# Fitting a minibinder around a loop phenylalanine of a bacterial sulfotransferase

A phenylalanine flanked by two prolines marked this site on a bacterial protein of the sulfotransferase family, with several arginines nearby. The binder was a 71-residue helical miniprotein. All structures and outcomes here were computed, with no affinity measurement behind them.

Target sequence: MSKPARLIMLSAMYENGGNTTHRMLDGHPELFVYPFESQVGTSLVADYFTSFVPFRYRWPEFPLQGHPAEDYELFYDEEMKVRLRTPSRSKFAHADLQLDEKERKQRFIEIAQQKPRTRGNLVMAFFEATFDTWRNVQRTGQEKYYVGYNPVQAIDTEKILSDLPDAHLVHIVRNPYSGYADTKKRPFPLSLSRYVWTWNILQHMALTFAERYPQRFHLLRFEDIIADPKKTLGNLCAHLGIAWSDTLLYPSWNGQRLQEVYPWGTVRIPTPEANIATLRELSHEERTEIRSLASVMLKHLGYDDL

Starting binder: MNLSEDDKEVLAAAAFNGEGSEELLQEALKHVKTDEDIREAAEVIADVMGVHDEEALEELADQVREYVEKR

This is the structural model for those sequences.
């Protein structure tokens, strides 16, 4: 039985099009795409970045000595675990997900015990166990990659490539004006300063990693994805060694095309005009402050005329 | 009274969501009444957001207070 042995990790700052891009990849016949944020981070992640990004979005850390049963529980994986354990509390309660948690955990333990205890092997076991036990997953037999998505994952690029040298990172960036305008709509939004500085740091790192690891780290602008998805995602497919698929032109979940009013939330691809219209929701003062804080990155990423 | 573990889980899941969470959020916060309850809810949100400084926590507490007083 041939299973994918490689990983793609999507990364994006909050409200930078990561979720949309994740769903655009979903239906591709050569990909097993995780159905939610993969949230592989563990509470043992403890470094300077944990002061401004949550550990769940980080590459995991594990005890030096450990058993896979405990390792499984350490993965944050909250969107999946809530959906499986207490579906009435999940915003994805209505998703047609036929996956038993006891089976997934047991499969994870089995896979993890057959390999040396390394962080890379534990992460791969996490993805393998999920897709091995997801009974109604779209399966083509042509899958080459597992695809995970963690916001801000690019922070951990070097750890990921050290653990899994043949992995790919795909980092999505969006202009910070539109990103912040959408952030403000959350019940408990980040402040302008915190959003923009986190965006800046992440893009500085992403530009560095794109230059250092051009065959493994792929930086895409959300603006380019929505303006010309065939060119932008076609180039990505060439770098990943997968064929073009028309499924890349629309968001889906488990191979089913998402619509504007899908029961567990809405994922849509904005038009280029709608993306720019979003930034006009900001006051002049807010736009001036963002420009002041982010001027270097705006220029590097081609957003300095907004 | 402290938030239940169930309420904390729902609140944590809703913290960064911009849509589809309003009813769950209202349910998670229904027993928040005192300033101590408000601070506890803000601490749950702050932990999920990766926000650990006192100024940001005070801002979150004010946002929680406004939310519960509106209901």
């Amino acid at each position: 039985m041939s299973k994918p042995a490689r990983l793609i990790m999507l990364s994006a700052m909050y409200e930078n099009g990561g979720n949309t891009t994740h769903r655009m990849l979903d239906g591709h016949p050569e990909l097993f795409v995780y159905p939610f944020e993969s949230q592989v981070g563990t509470s043992l992640v403890a470094d300077y970045f944990t002061s401004f990004v949550p550990f769940r979005y980080r590459w995991p850390e594990f005890p030096l000595q450990g058993h896979p049963a405990e390792d499984y529980e350490l993965f944050y994986d909250e969107e999946m675990k809530v959906r499986l354990r207490t579906p009435s509390r999940s915003k994805f309660a209505h998703a047609d997900l036929q996956l038993d948690e006891k089976e997934r955990k047991q499969r994870f333990i089995e896979i993890a015990q057959q390999k040396p205890r390394t962080r890379g092997n534990l992460v791969m076991a996490f993805f393998e166990a999920t897709f091995d036990t997801w009974r109604n997953v779209q399966r083509t037999g042509q899958e080459k990659y597992y695809v995970g998505y963690n916001p801000v994952q690019a922070i951990d690029t070097e750890k990921i490539l050290s653990d899994l040298p043949d992995a790919h990172l795909v980092h999505i960036v969006r202009n910070p004006y539109s990103g912040y305008a959408d952030t403000k709509k959350r019940p408990f939004p980040l402040s302008l300063s915190r959003y923009v500085w986190t965006w800046n740091i992440l893009q500085h790192m992403a530009l560095t990693f794109a230059e250092r690891y051009p065959q493994r780290f792929h930086l895409l602008r959300f603006e380019d994805i929505i303006a010309d998805p065939k060119k932008t995602l076609g180039n990505l497919c060439a770098h990943l060694g997968i064929a073009w698929s028309d499924t890349l032109l629309y968001p889906s979940w488990n191979g089913q095309r998402l619509q504007e009013v899908y029961p567990w939330g809405t994922v849509r691809i904005p038009t280029p005009e709608a993306n720019i219209a979003t930034l006009r929701e900001l006051s002049h003062e807010e736009r001036t402050e963002i420009r002041s804080l982010a001027s270097v990155m705006l220029k590097h990423l081609g957003y300095d005329d907004l | 009274m402290n938030l239940s573990e169930d309420d904390k889980e729902v609140l944590a899941a809703a913290a960064f969501n911009g849509e589809g969470s309003e009813e769950l959020l209202q349910e998670a916060l229904k027993h928040v009444k005192t300033d101590e309850d408000i601070r506890e809810a803000a601490e749950v949100i702050a932990d999920v957001m990766g926000v650990h400084d006192e100024e940001a926590l005070e801002e979150l507490a004010d946002q929680v207070r406004e939310y519960v007083e509106k209901r």

In the starting model, binder L25, I45, M49, Q63 and V64 surrounded that phenylalanine, target F188, while binder D53 formed a salt bridge with target R194. Each mutant was built on the current lead, initially this design, and compared with it.

## F16→A/L25→Y/A56→L

F16→A/L25→Y/A56→L ranked lower than the starting design. Binder F16 had rested against target R186, L25 had met target P187 and F188, and A56 had grazed target R194. The mutant could not be placed reliably, and the three effects could not be separated.

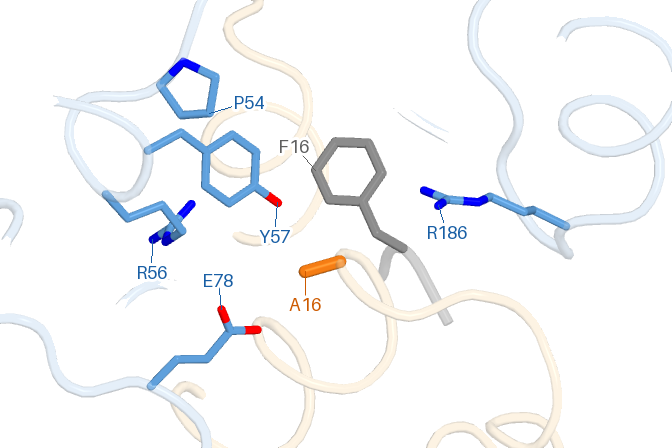
F16→A near target R56, Y57 and R186, with the old side chain gray, the new one orange and target residues blue. These views use one predicted model apiece and draw its polar contacts as dashes; the description keeps to bonds found in a majority of the models.

## L25→W

L25→W was computed to be unfavorable. The helix 2 leucine had lain against target P187 and F188. Tryptophan may have been too bulky there, though no trustworthy pose emerged to show it.

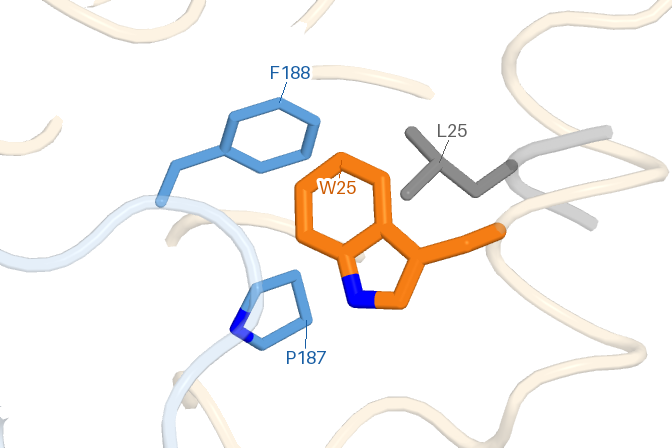
L25→W beside target P187 and F188.

## D53→E

Predicted affinity was lower with D53→E. Glutamate kept the charge that had paired this binder loop with target R194, so its extra length was a plausible cause. The mutant's binding geometry remained uncertain.

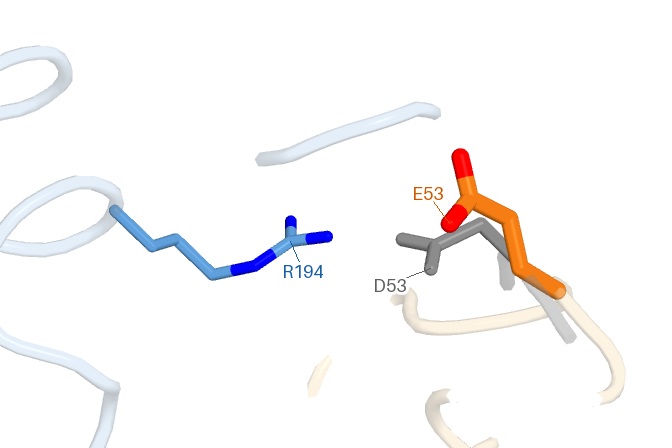
D53→E beside target R194.

## A12→M

A12→M ranked lower. The helix 1 alanine had only brushed target Y76. Perhaps methionine lacked room, but without a dependable model of the complex, the contacts could not settle this.

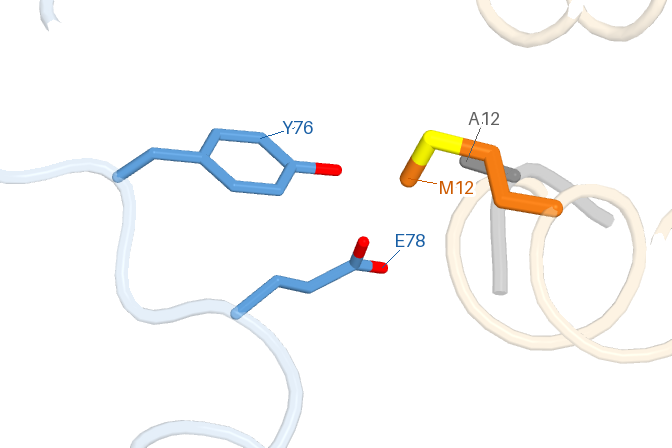
A12→M near target Y76 and E78.

## Q63→K

Q63→K left the ranking essentially unchanged and was not kept. Both side chains leaned on target F188 from helix 4, suggesting that their methylene groups served equally well regardless of the tip.

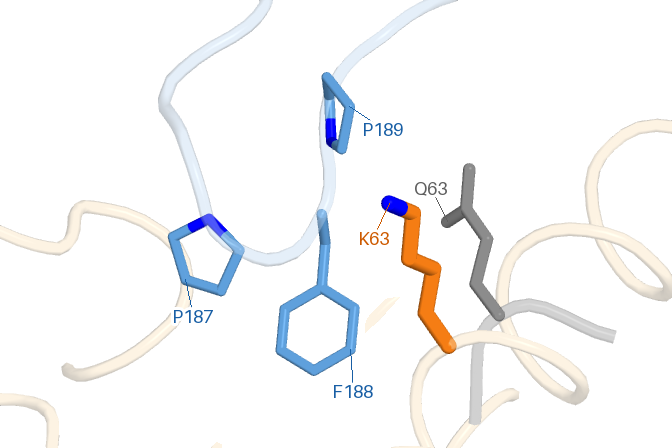
Q63→K alongside target P187, F188 and P189.

## I45→V

I45→V ranked higher and became the current lead. Valine, one carbon smaller, preserved the helix 3 contact with target F188. Elsewhere, binder A15 now reached that ring, and binder Y67 hydrogen-bonded to the backbone of target P187. The trimming may have let the target loop settle more closely among the helices.

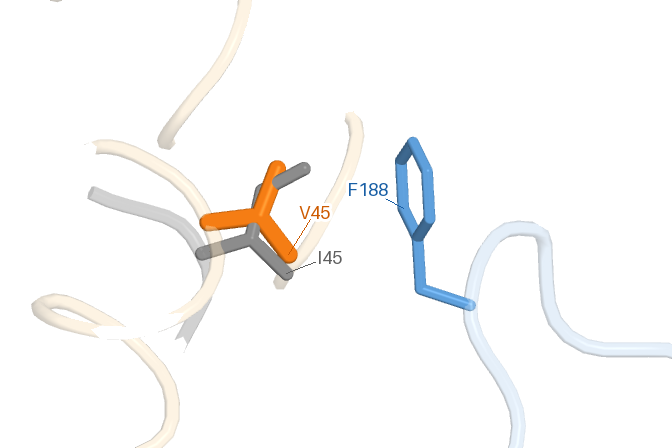
I45→V beside target F188.

## F16→D/H31→N/V44→F

F16→D/H31→N/V44→F was computed to be favorable, and all three mutations were carried forward. In the preceding lead, binder F16 had lain against target R56 and Y57. Aspartate formed a salt bridge with R56 and kept the backbone hydrogen bond to target R186, although it approached the like charges of target E78 and E79.

Binder positions 31 and 44 made no consistent target contact before or after. Binder A14 gained packing against target P187 and F188, and binder E19 paired with target K91. Meanwhile, binder A15 and L25 lost their packing on F188, and binder H52 lost its hydrogen bond to target T50. The R56 salt bridge was an attractive explanation, but no mutant isolated it.

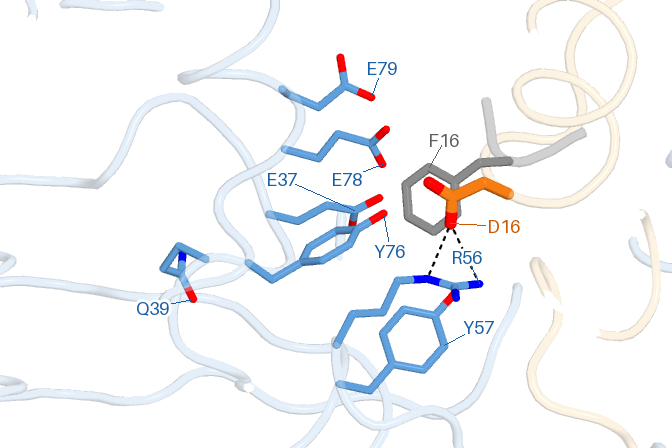
F16→D among target R56, Y57, E78 and E79.

## V51→L/H52→G

With V51→L/H52→G, predicted affinity was higher, and the pair joined the lead. Binder V51 had scarcely reached target R194, whereas leucine nestled against target F52, L190 and R194. Binder H52 had lacked a stable partner, while glycine made a main-chain hydrogen bond with the backbone of target S51. Binder G50 gained a similar bond with target F52.

Longer hydrophobic reach and glycine's conformational freedom may together have drawn the loops close, though neither mutation was tested alone.

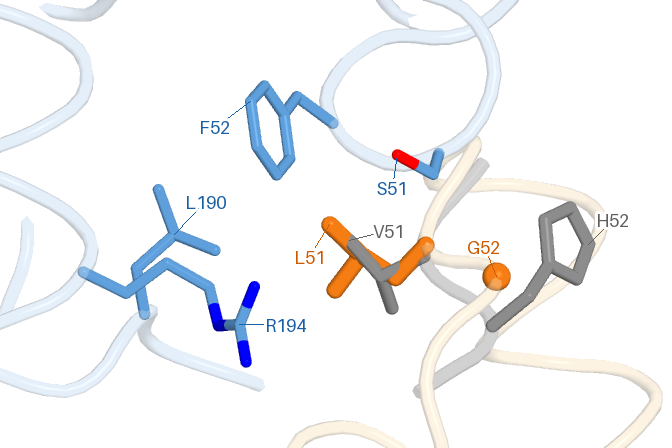
V51→L/H52→G with target S51, F52, L190 and R194.

## L25→K

L25→K ranked far lower than the current lead. Lysine retained leucine's contact with target P187 and even hydrogen-bonded to its backbone. However, binder A14 and Q63 lost their packing on target F188, and binder E19 lost its salt bridge with target K91. A charge at this nonpolar patch probably disturbed more than the new bond could repay.

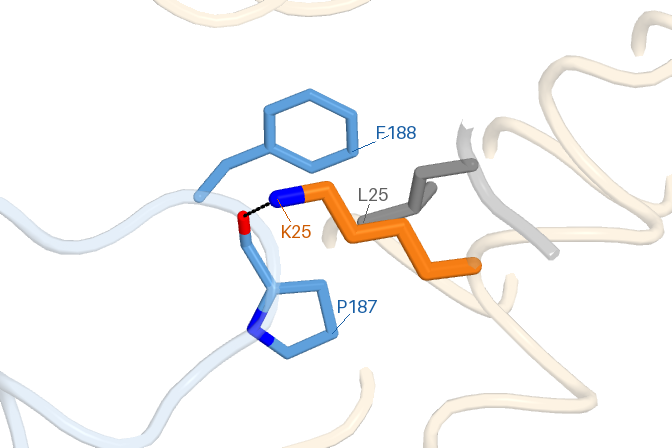
L25→K next to target P187 and F188.

## A56→Q

A56→Q was computed to be unfavorable. The helix 4 alanine had grazed target R194, and glutamine merely skimmed target P189, L190, S191 and R194. Binder G50 lost its backbone bond to target F52, suggesting that the added bulk shifted the nearby binder loop.

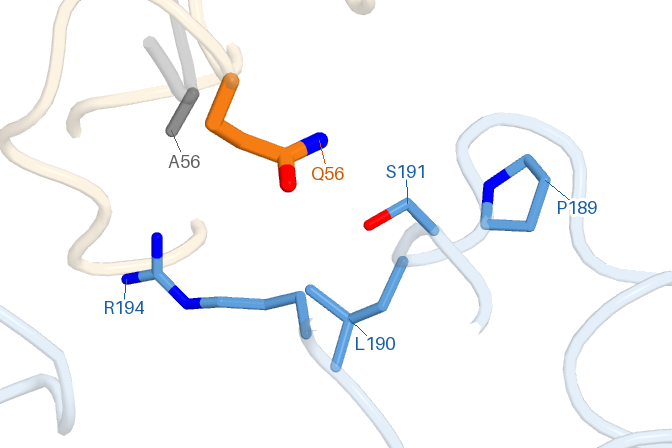
A56→Q near target P189, L190, S191 and R194.

## G50→D/D53→E

Predicted affinity was much lower for G50→D/D53→E. Binder G50 had bonded backbone to backbone with target F52 and V53. Aspartate instead met target P54 and F55, hydrogen-bonding to the latter's main chain. Binder E53 still paired with target R194, while binder D16 lost a hydrogen bond to target Y57.

Disrupted backbone pairing was a likely cost, but D53→E alone had ranked lower on the starting design and may have contributed.

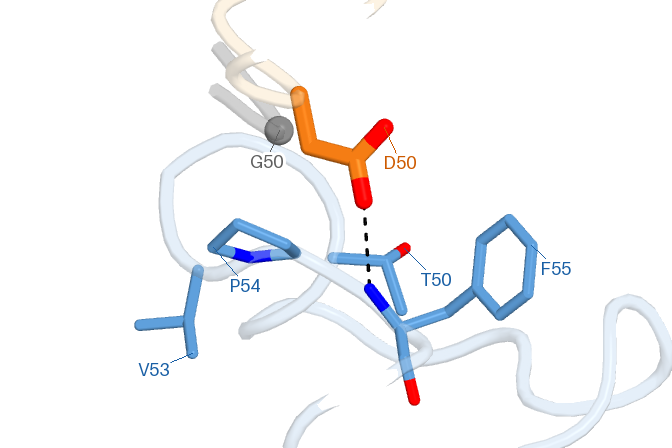
G50→D with target T50, V53, P54 and F55.

## D53→N

The D53→N mutant ranked lower. The salt bridge to target R194 gave way to glancing contacts with target S51 and R194. Packing was also lost between binder L51 and R194, and between binder E9 and target R89. Since asparagine is close to aspartate in size, the missing charge was the likely cause.

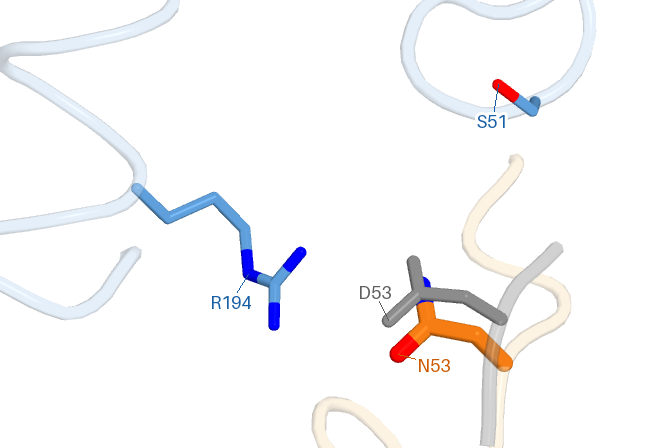
D53→N near target S51 and R194.

## N17→K

N17→K ranked higher and was retained. Asparagine had by then made only marginal contact with target E79, K91 and R186. Lysine reached from helix 1 to form a salt bridge with E79. This apparently outweighed both its proximity to the positive K91 and the loss of binder E9's packing on target R89.

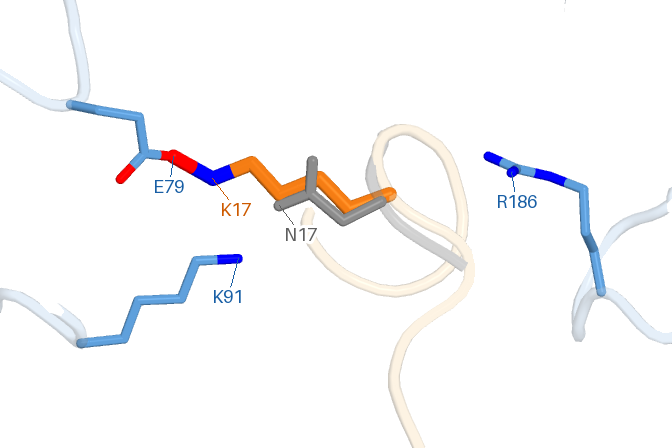
N17→K among target E79, K91 and R186.

## A15→I/E19→L/Q63→P

A15→I/E19→L/Q63→P was computed to be strongly unfavorable. Binder I15 turned alanine's faint contacts into packing on target F188 and a backbone hydrogen bond to target R186, but binder A14 lost its hold on F188. Leucine at binder position 19 gave up the salt bridge with target K91 and only brushed target K185.

Binder P63 still met F188 but lacked glutamine's hydrogen bond to the backbone of target P189. Proline may also have distorted helix 4, although each mutation's share remained unknown.

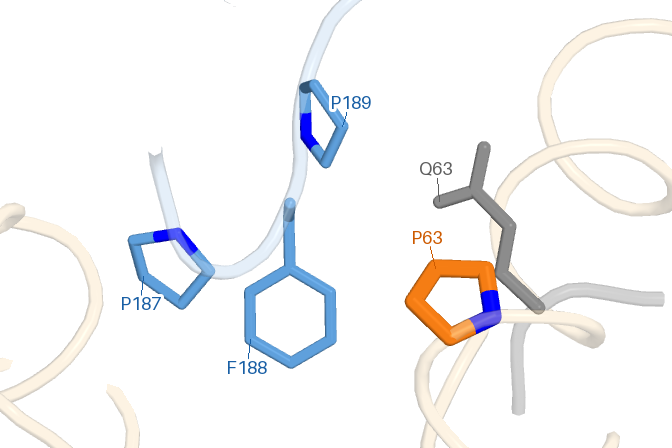
Q63→P alongside target P187, F188 and P189.

## Y67→F

Y67→F lowered predicted affinity. Phenylalanine lay against target P187 and F188 but could not reproduce tyrosine's hydrogen bond to the P187 backbone. Binder E9 regained packing on target R89, which apparently did not make up for the missing hydroxyl.

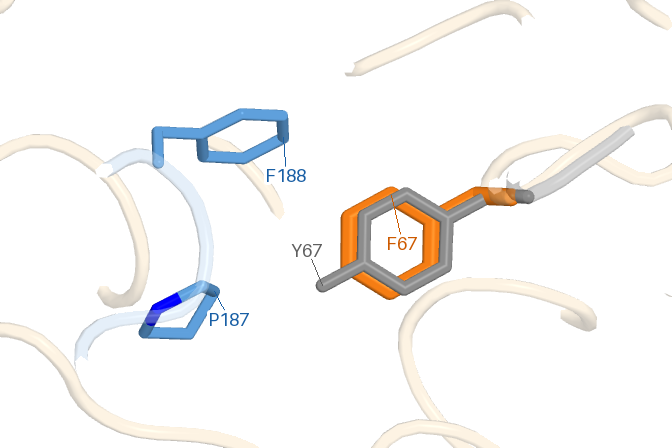
Y67→F beside target P187 and F188.

## The final design

The best design was the lead established by N17→K. It carried F16→D/N17→K/H31→N/V44→F/I45→V/V51→L/H52→G, ranked far higher than the start, and had a confidently predicted interface.

Final binder: MNLSEDDKEVLAAAADKGEGSEELLQEALKNVKTDEDIREAAEFVADVMGLGDEEALEELADQVREYVEKR

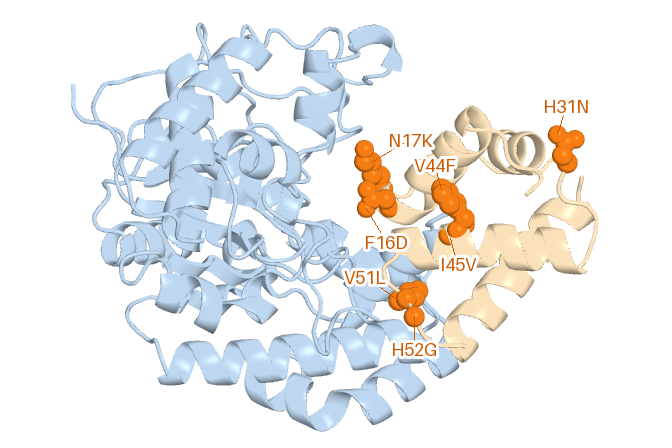
The final complex, with the target pale blue, the binder pale orange and side chains that differ from the start as orange spheres.

## What this target wanted from a binder

The predictions favored a largely nonpolar cradle for target F188, built from binder L11, A14, V45, M49, L60, Q63 and Y67, with binder L25 against target P187. Valine was preferred to isoleucine at position 45. Binder Y67 and Q63 also hydrogen-bonded to the target backbone, although lysine had been tolerated at 63 early on.

In the binder loop, the favored arrangement had glycines at 50 and 52 pairing with the backbone of target S51 to V53, leucine at 51 against target L190 and R194, and aspartate at 53 for R194. Complementary charges completed the modelled interface: binder E9, D16, K17 and E19 faced target R89, R56, E79 and K91, respectively.

The predictions argued against tryptophan or lysine at binder position 25, longer side chains in place of A12 or A56, lengthening or neutralizing D53, and removing the Y67 hydroxyl. Aspartate at 50, leucine at 19 and proline at 63 also looked risky, though they were tested only in combinations.